The target is the toxin Doc from Micrococcales, possibly a single domain of it: MTFEHLSTSDLLFLFARVEGFRPLVRDLGALESAVERPKTTFGGHSLYPTLSLAAAALMEAINQNHPLVDGNKRLSWIGVAAMYALAGHRNPVVPSDDIVSLTLSVVQHELTLEEIAGELDRLLRKPDGNG

The starting design is a 90-residue minibinder: MSKLEKVLKELEEKYGEELGEVILIFRSKDEKLVKLFLDLIDNKGVKKSKRGFVFFETKDMDKVLKIEEELSKVDKNGKKYELLPVAVKK

Predicted complex (target, then binder):
Amino acid sequence: MTFEHLSTSDLLFLFARVEGFRPLVRDLGALESAVERPKTTFGGHSLYPTLSLAAAALMEAINQNHPLVDGNKRLSWIGVAAMYALAGHRNPVVPSDDIVSLTLSVVQHELTLEEIAGELDRLLRKPDGNG
Amino acid sequence: MSKLEKVLKELEEKYGEELGEVILIFRSKDEKLVKLFLDLIDNKGVKKSKRGFVFFETKDMDKVLKIEEELSKVDKNGKKYELLPVAVKK
């Protein structure tokens, strides 16, 4: 299934709409770098060729780069959820505790990229036909 | 007081001396408004997504306020464009 990447503008606009307040950007270059990481190619091929890998790369990069003064965990989740929604996985029911747990594990470097991608699919990719 | 002026005041009150610059994220389906915005930023903006956003970064807060003022003269209700100011720390 195809998917779309998010831009810096997409993330900032979406954060403001979802959170109801505007973030303070700590380091715009760090934010732009995080946004570009899922698009990385090597030898002309995407390093993150699937939705789950690209979303995991985004989540990891945002939390590693710490681009906002506050709200980086929320920014990363908002971005990942938006990527999945754009790919057709809309209206997931994801328990808050699972979101927090995954995000903390990412921040604490407890998961490989592939493990993050697997968890994102488990939480956000809904099987067809379950409504 | 315009919506943007109020937002800039809120950003200054909340962040004070930490405020370095502002990003304006702009989008409109009205080509007249897009052309006006681009003229106001001297064509220095960069489109950052296929969703039509124009991204403009500046340290000049008077310019930010002027931009909003000029856009509101053309579209008083603000229904034909989206303009989001985002603060960047020093």

The site on Doc combines a helical face (S9, D10, L12, F13, A16) with a loop running from R22 to R26. The binder lays its sheet against the helix, pairs its third strand with the backbone of target V25, and reaches the loop with its first helix.

All structures and binding changes here are computed, and none has been confirmed by measurement. Each variant is built on the current lead, the best design so far, and compared with it.

## Variant 1: V88Y

Binder V88, on the third strand, rests against target V25. What does a tyrosine do there?

Prediction: The variant ranks far lower, and the starting design stays. No reliable pose emerges, so the cause is uncertain, but a broad, rigid ring may not fit beside the paired strands.

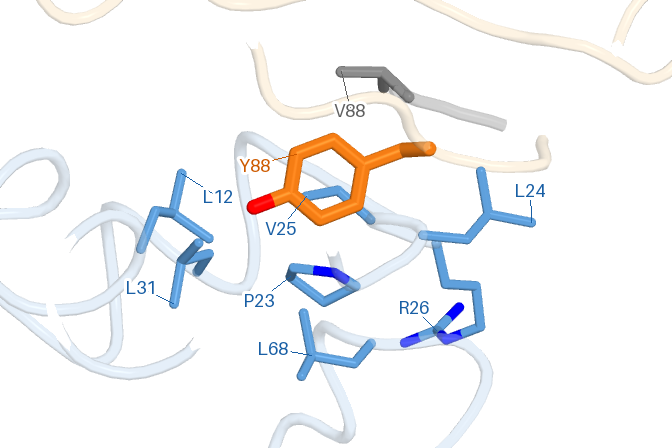
V88Y overlaid on the earlier pose near target L24, V25 and R26, with the old side chain gray, the new one orange and the target blue. Here and below, any dashes link polar atoms that lie close in one sampled model; the text goes by what most predictions agree on, which may be fewer bonds.

## Variant 2: S49G

In a binder loop, S49 hydrogen-bonds to target D10. What happens when glycine removes its side chain?

Prediction: The modelled interaction gets stronger, making this the current lead. G49 gives up the hydrogen bond and only grazes target S7. The contacts don't explain the gain, though glycine may let the loop relax.

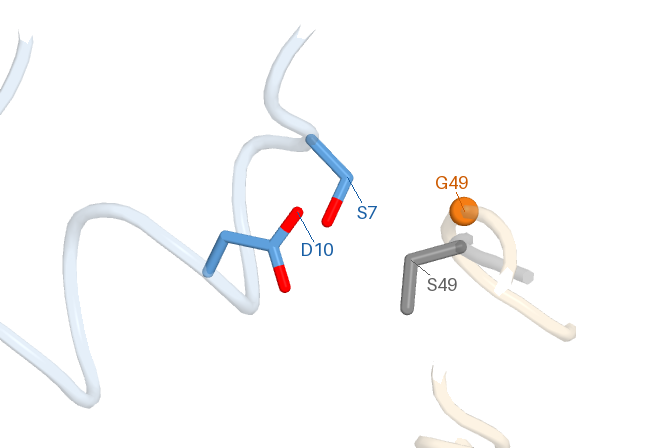
S49G beside target S7 and D10.

## Variant 3: F55M

Binder F55, on the second strand, lies against target T8 and L28. How does methionine compare?

Prediction: The swap is predicted to boost binding and is carried forward. M55 keeps the contact with T8 but leaves L28. A flexible hydrophobic chain may settle against the helix more easily than a ring.

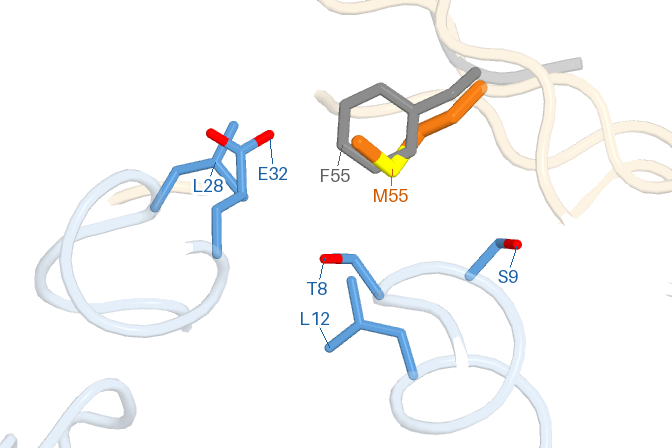
F55M near target T8, S9 and L28.

## Variant 4: V7T + G49S

V7, on the binder's first helix, touches target R22, while G49 skims target S7 and S9. What comes of a threonine at 7 with serine back at 49?

Prediction: The modelled interface improves, and the current lead now carries V7T + F55M. S49 regains its bond to target D10, and T7 still touches R22. That arginine trades its contacts with binder L84 and P85 for packing against L11 and a backbone hydrogen bond with Y15, while binder E18 meets target L24. This closer engagement of the first helix may explain the gain, but neither swap can be credited alone.

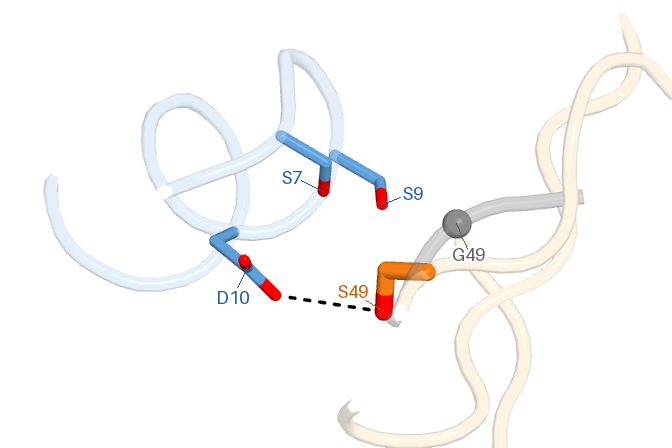
G49S with target S7, S9 and D10.

## Variant 5: V88L

Binder V88 still sits against target V25. Does the slightly longer leucine make a difference?

Prediction: The ranking is essentially unchanged, so valine stays. L88 makes the same contact, suggesting that either aliphatic side chain will do. A salt bridge appears between binder E82 and target R17, with no evident net benefit.

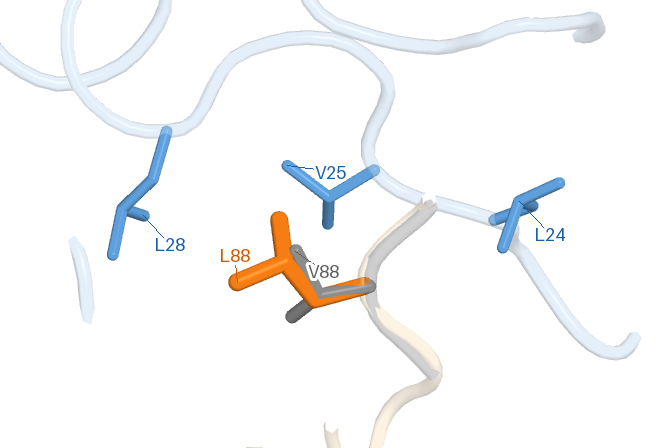
V88L next to target L24, V25 and L28.

## Variant 6: F53H

From a binder loop, F53 covers target S9 and F13. How does the smaller, polar ring of histidine fare?

Prediction: The swap is predicted to weaken binding sharply and is dropped. H53 hydrogen-bonds to target S9 and D10 but leaves F13, which binder R27 now touches, and binder S49 loses its bond to D10. The new polar contacts probably cannot replace the hydrophobic packing between two phenylalanines.

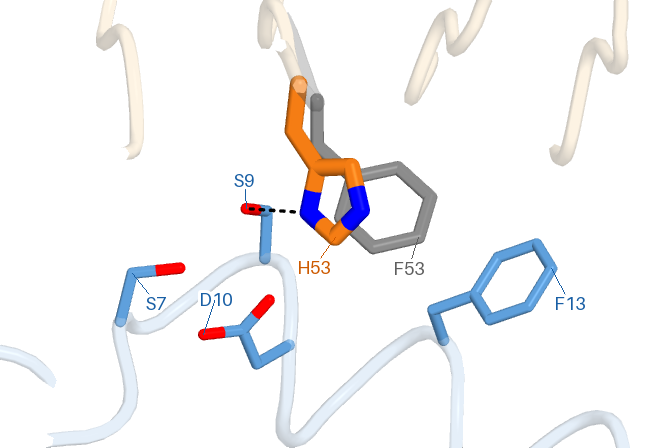
F53H among target S9, D10 and F13.

## Variant 7: T7L + E18Y

Binder T7 touches target R22, and E18, in a binder loop, lies against target L24. What do two larger, more hydrophobic residues bring?

Prediction: The pair ranks lower and is set aside. L7 still reaches R22, but Y18 finds no stable partner. R22 loses its salt bridge to binder E10, its packing with L11 and its backbone bond with Y15, returning to L84 and P85. That looser hold by the first helix is a plausible cause, and either swap could be responsible.

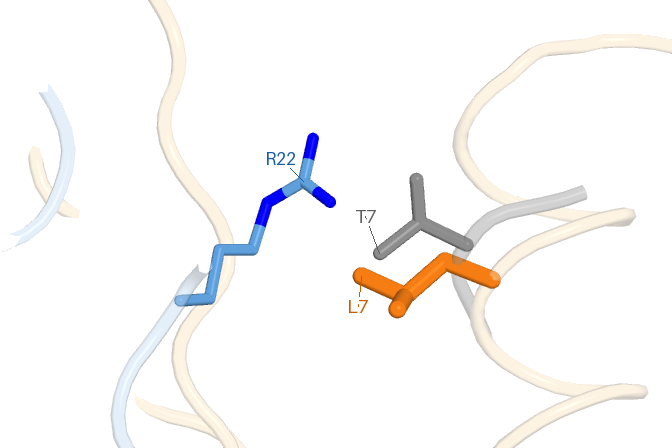
T7L beside target R22, with the old binder overlaid on the new pose.

## Variant 8: F53Q + A87D

Binder F53 meets target S9 and F13, while A87 touches target L24 and pairs with the backbone of V25. What if both become polar?

Prediction: The modelled interface deteriorates badly, and neither swap is kept. The binder has no dependable pose. Losing the ring at 53 and putting a charge beside L24 could each hurt, and their effects can't be separated.

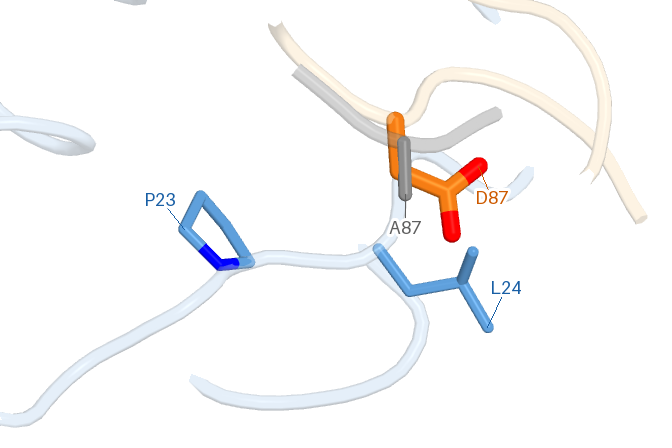
A87D overlaid on the earlier pose near target P23 and L24.

## Variant 9: Y15V

On the binder's first helix, Y15 spans target R22, P23 and L24 and hydrogen-bonds to the backbone of R22. How does a compact valine perform?

Prediction: Predicted binding is diminished, so tyrosine stays. V15 reaches only L24, and binder E10, E18 and S49 lose their links to target R22, L24 and D10, respectively. New contacts from the third strand apparently don't make up for tyrosine's reach and hydroxyl.

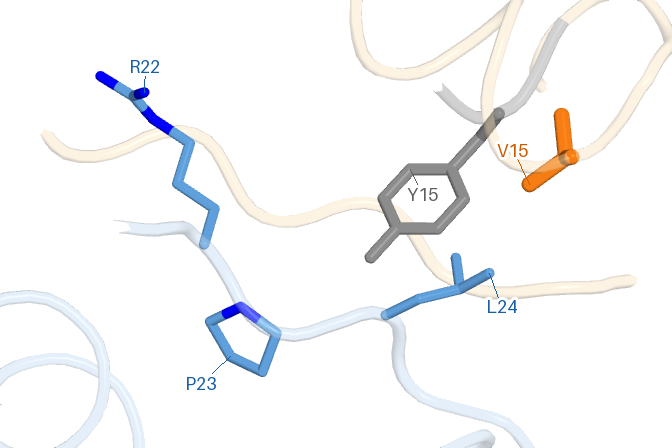
Y15V along target R22, P23 and L24.

## Variant 10: I25K + K89V

Binder I25, on the first strand, nestles against target L12 and F13. Binder K89 lies along target L24 and R26 and pairs with the backbone of V25. What follows when one gains a charge and the other loses one?

Prediction: This variant ranks much lower and is discarded. It yields no trustworthy pose. Burying lysine against hydrophobic residues is a likely cost, but the shorter side chain at 89 may also contribute.

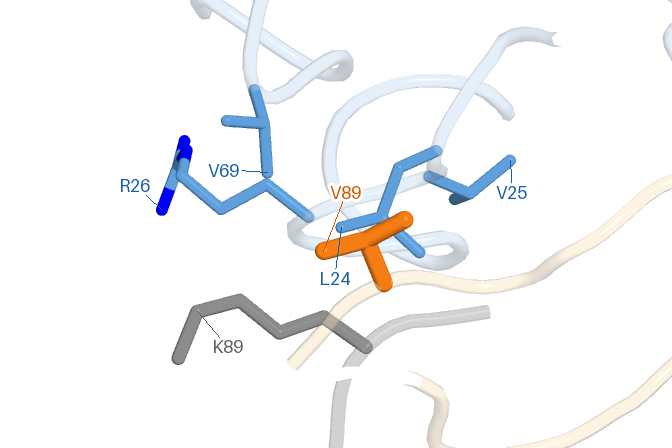
K89V overlaid on the earlier pose near target L24, V25, R26 and V69.

## Variant 11: E10D + V88L

Binder E10 forms a salt bridge with target R22, and V88 touches target V25. What happens with a shorter acid at 10 and leucine at 88?

Prediction: The modelled interaction gets far weaker, and the current lead stands. L88 keeps its contact, but binder D10 has no lasting partner. Binder S49 also lets go of target D10, and L84 of target A16. Since V88L alone is about neutral, E10D is the likely cause: aspartate has the same charge but seems too short to reach R22.

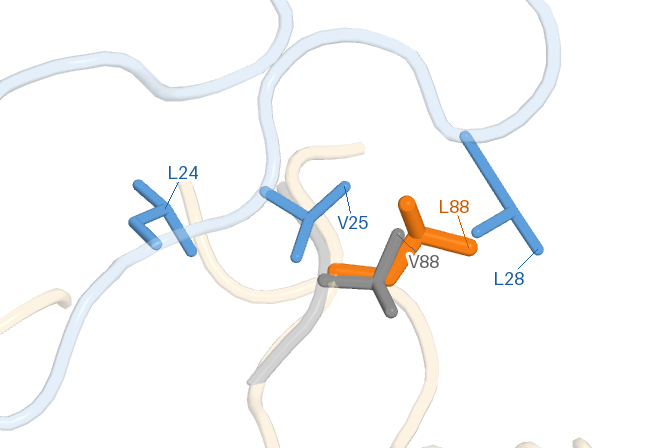
V88L beside target L24, V25 and L28.

## Variant 12: F53Y

Binder F53 presses on target S9 and F13. What does adding a hydroxyl to its ring do?

Prediction: The swap is predicted to diminish binding, and phenylalanine is retained. Y53 touches the same residues, so the contacts don't account for the drop. Its hydroxyl may be partly buried without a partner.

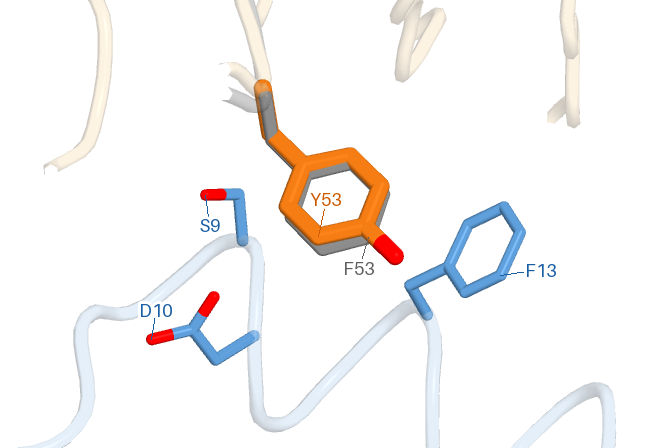
F53Y with target S9, D10 and F13.

## Variant 13: E18N

Binder E18 leans on target L24. How does the shorter, neutral asparagine compare?

Prediction: It ranks lower, so glutamate remains. N18 has no consistent contact, and the salt bridge from binder E10 to target R22 disappears, although binder E82 and K89 pick up target R17 and V69. Glutamate's longer stem may be what reaches L24.

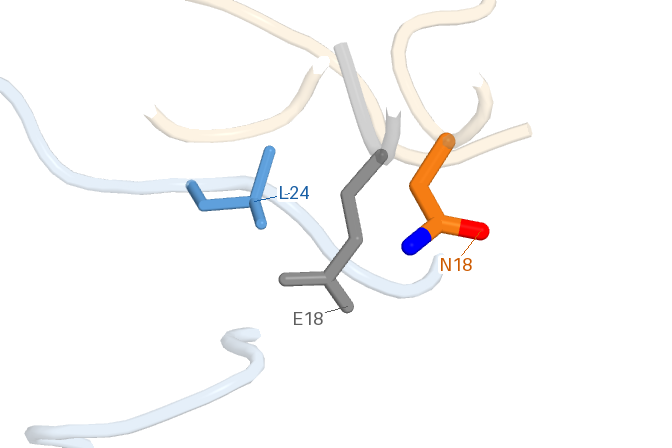
E18N near target L24.

## Variant 14: Y15R + E82F

Binder Y15 covers target R22 through L24, and E82, on the third strand, touches target F13. What results from arginine at the first site and phenylalanine at the second?

Prediction: The modelled interface deteriorates severely, and both swaps are dropped. No convincing pose is found. Arginine could repel target R22, and the new ring could crowd F13, but neither swap is tested alone.

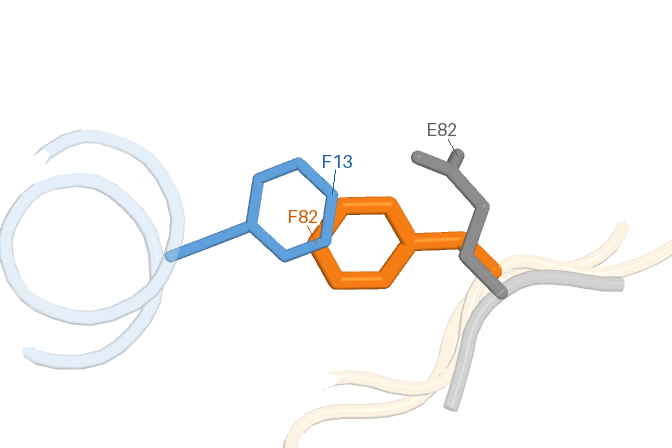
E82F overlaid on the earlier pose beside target F13.

## Variant 15: E18V

The neighbor of binder E18 is the hydrophobic target L24. What effect does valine have here?

Prediction: The swap is predicted to weaken binding and is not kept. V18 scarcely reaches L24. Target R22 loses binder L11 and its backbone bond with Y15, touching L84 instead. Binder E82 gains a salt bridge to target R17, but binder E57 comes near the like-charged target E32. As with asparagine, a short side chain seems to unsettle the hold on the loop.

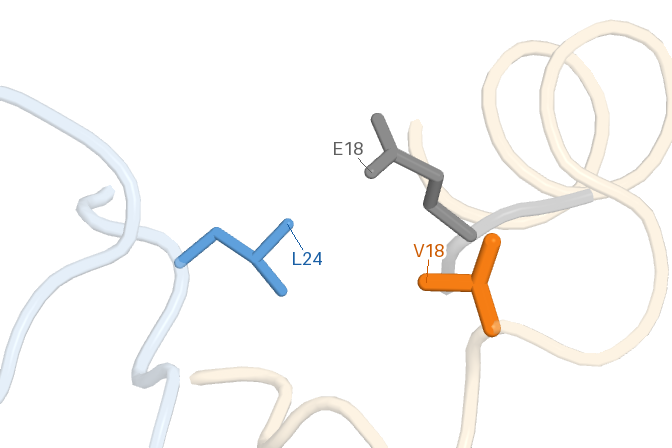
E18V near target L24.

## Variant 16: V88R

Binder V88 contacts target V25. How does a long, charged arginine behave in its place?

Prediction: Predicted binding stays about level, and valine is kept. R88 touches both V25 and target L28, while binder M55 loses target T8. Arginine's flexible stem can probably pack here with its charge exposed, so the trouble with tyrosine looks more like shape than size.

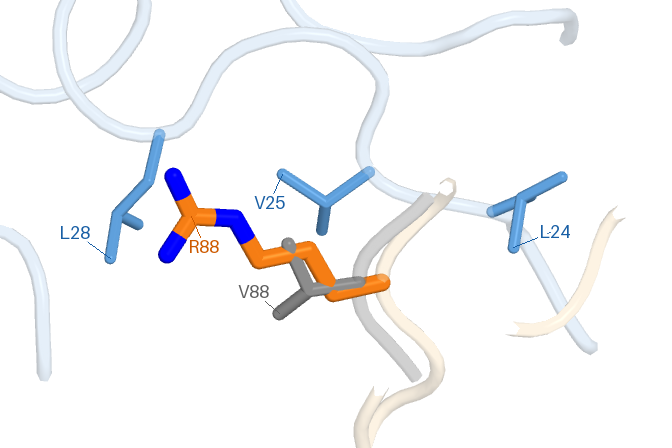
V88R with target L24, V25 and L28.

## Variant 17: F53R + L84V

Binder F53 contacts target S9 and F13, and L84, on the third strand, touches target F13, A16 and R17. What do arginine and valine make of this patch?

Prediction: The pair ranks far lower and is left behind. The binder shifts: R53 forms salt bridges with target E4 and D10, V84 moves to target A85, and binder S49 loses D10. Both positions abandon F13, which likely costs more than the salt bridges return, though the blame can't be divided.

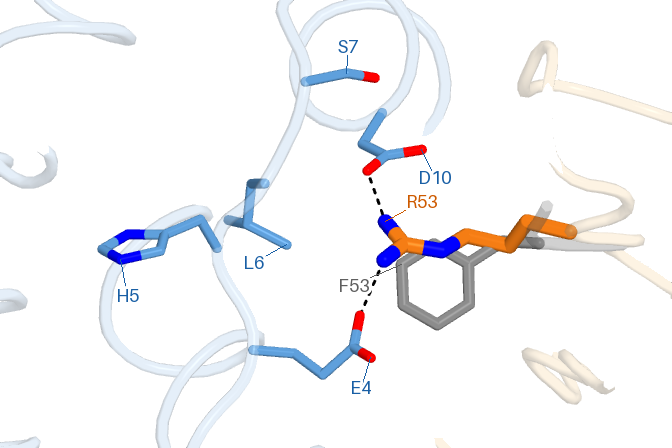
F53R near target E4, S7 and D10, with the old binder overlaid on the new pose.

## Variant 18: E57F

Binder E57, on the second strand, just brushes target L28. What does phenylalanine do at this edge?

Prediction: The modelled interaction gets much weaker, and glutamate stays. There is no reliable pose, and so faint an original contact doesn't explain the drop. The ring may simply lack room.

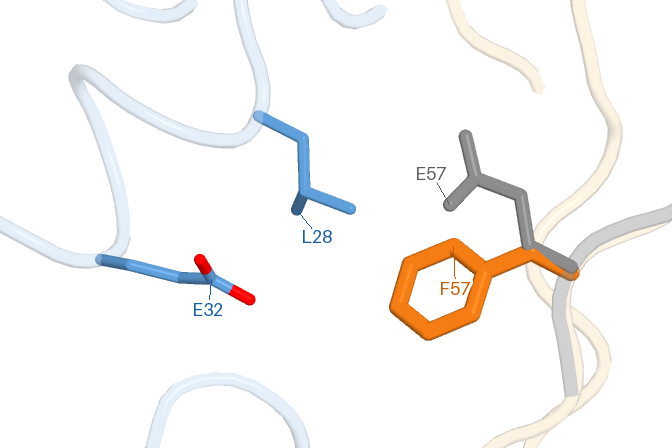
E57F overlaid on the earlier pose near target L28 and E32.

## The resulting design

The best design overall is variant 4, which differs from the start by V7T + F55M. It ranks far higher than the start, with a confidently predicted interface.

Its sequence is: MSKLEKTLKELEEKYGEELGEVILIFRSKDEKLVKLFLDLIDNKGVKKSKRGFVMFETKDMDKVLKIEEELSKVDKNGKKYELLPVAVKK

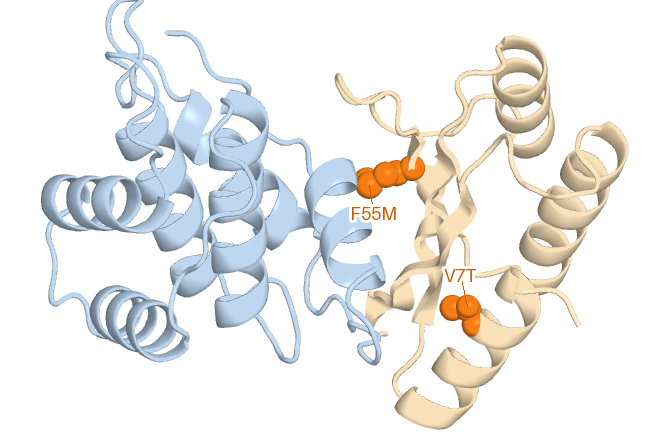
The final complex, with the target pale blue, the binder pale orange and the side chains that differ from the start as orange spheres.

## What Doc wants from a binder

The predictions favor hydrophobic cover for target L12 and F13, supplied by binder I25, F53, L84 and V86. Position 53 does best with phenylalanine, and even tyrosine falls short. Nearby, methionine is preferred to phenylalanine at 55.

At the target's R22 to L24 loop, they favor side chains with reach: binder E10 for the salt bridge, Y15 for packing and a backbone hydrogen bond, and E18 against L24. Threonine at 7 belongs to the best design, though its own contribution is never isolated.

Binder A87 and K89 pair with the backbone of target V25. Between them, position 88 accepts valine, leucine or arginine. Binder R51 bridges to target E4 and D10 but is never varied, and the hydrogen bond from S49 appears dispensable in at least one setting.

The models argue against shortening binder residues 10, 15 or 18, placing tyrosine at 88 or phenylalanine at 57, and trading the packing on target F13 for polar contacts.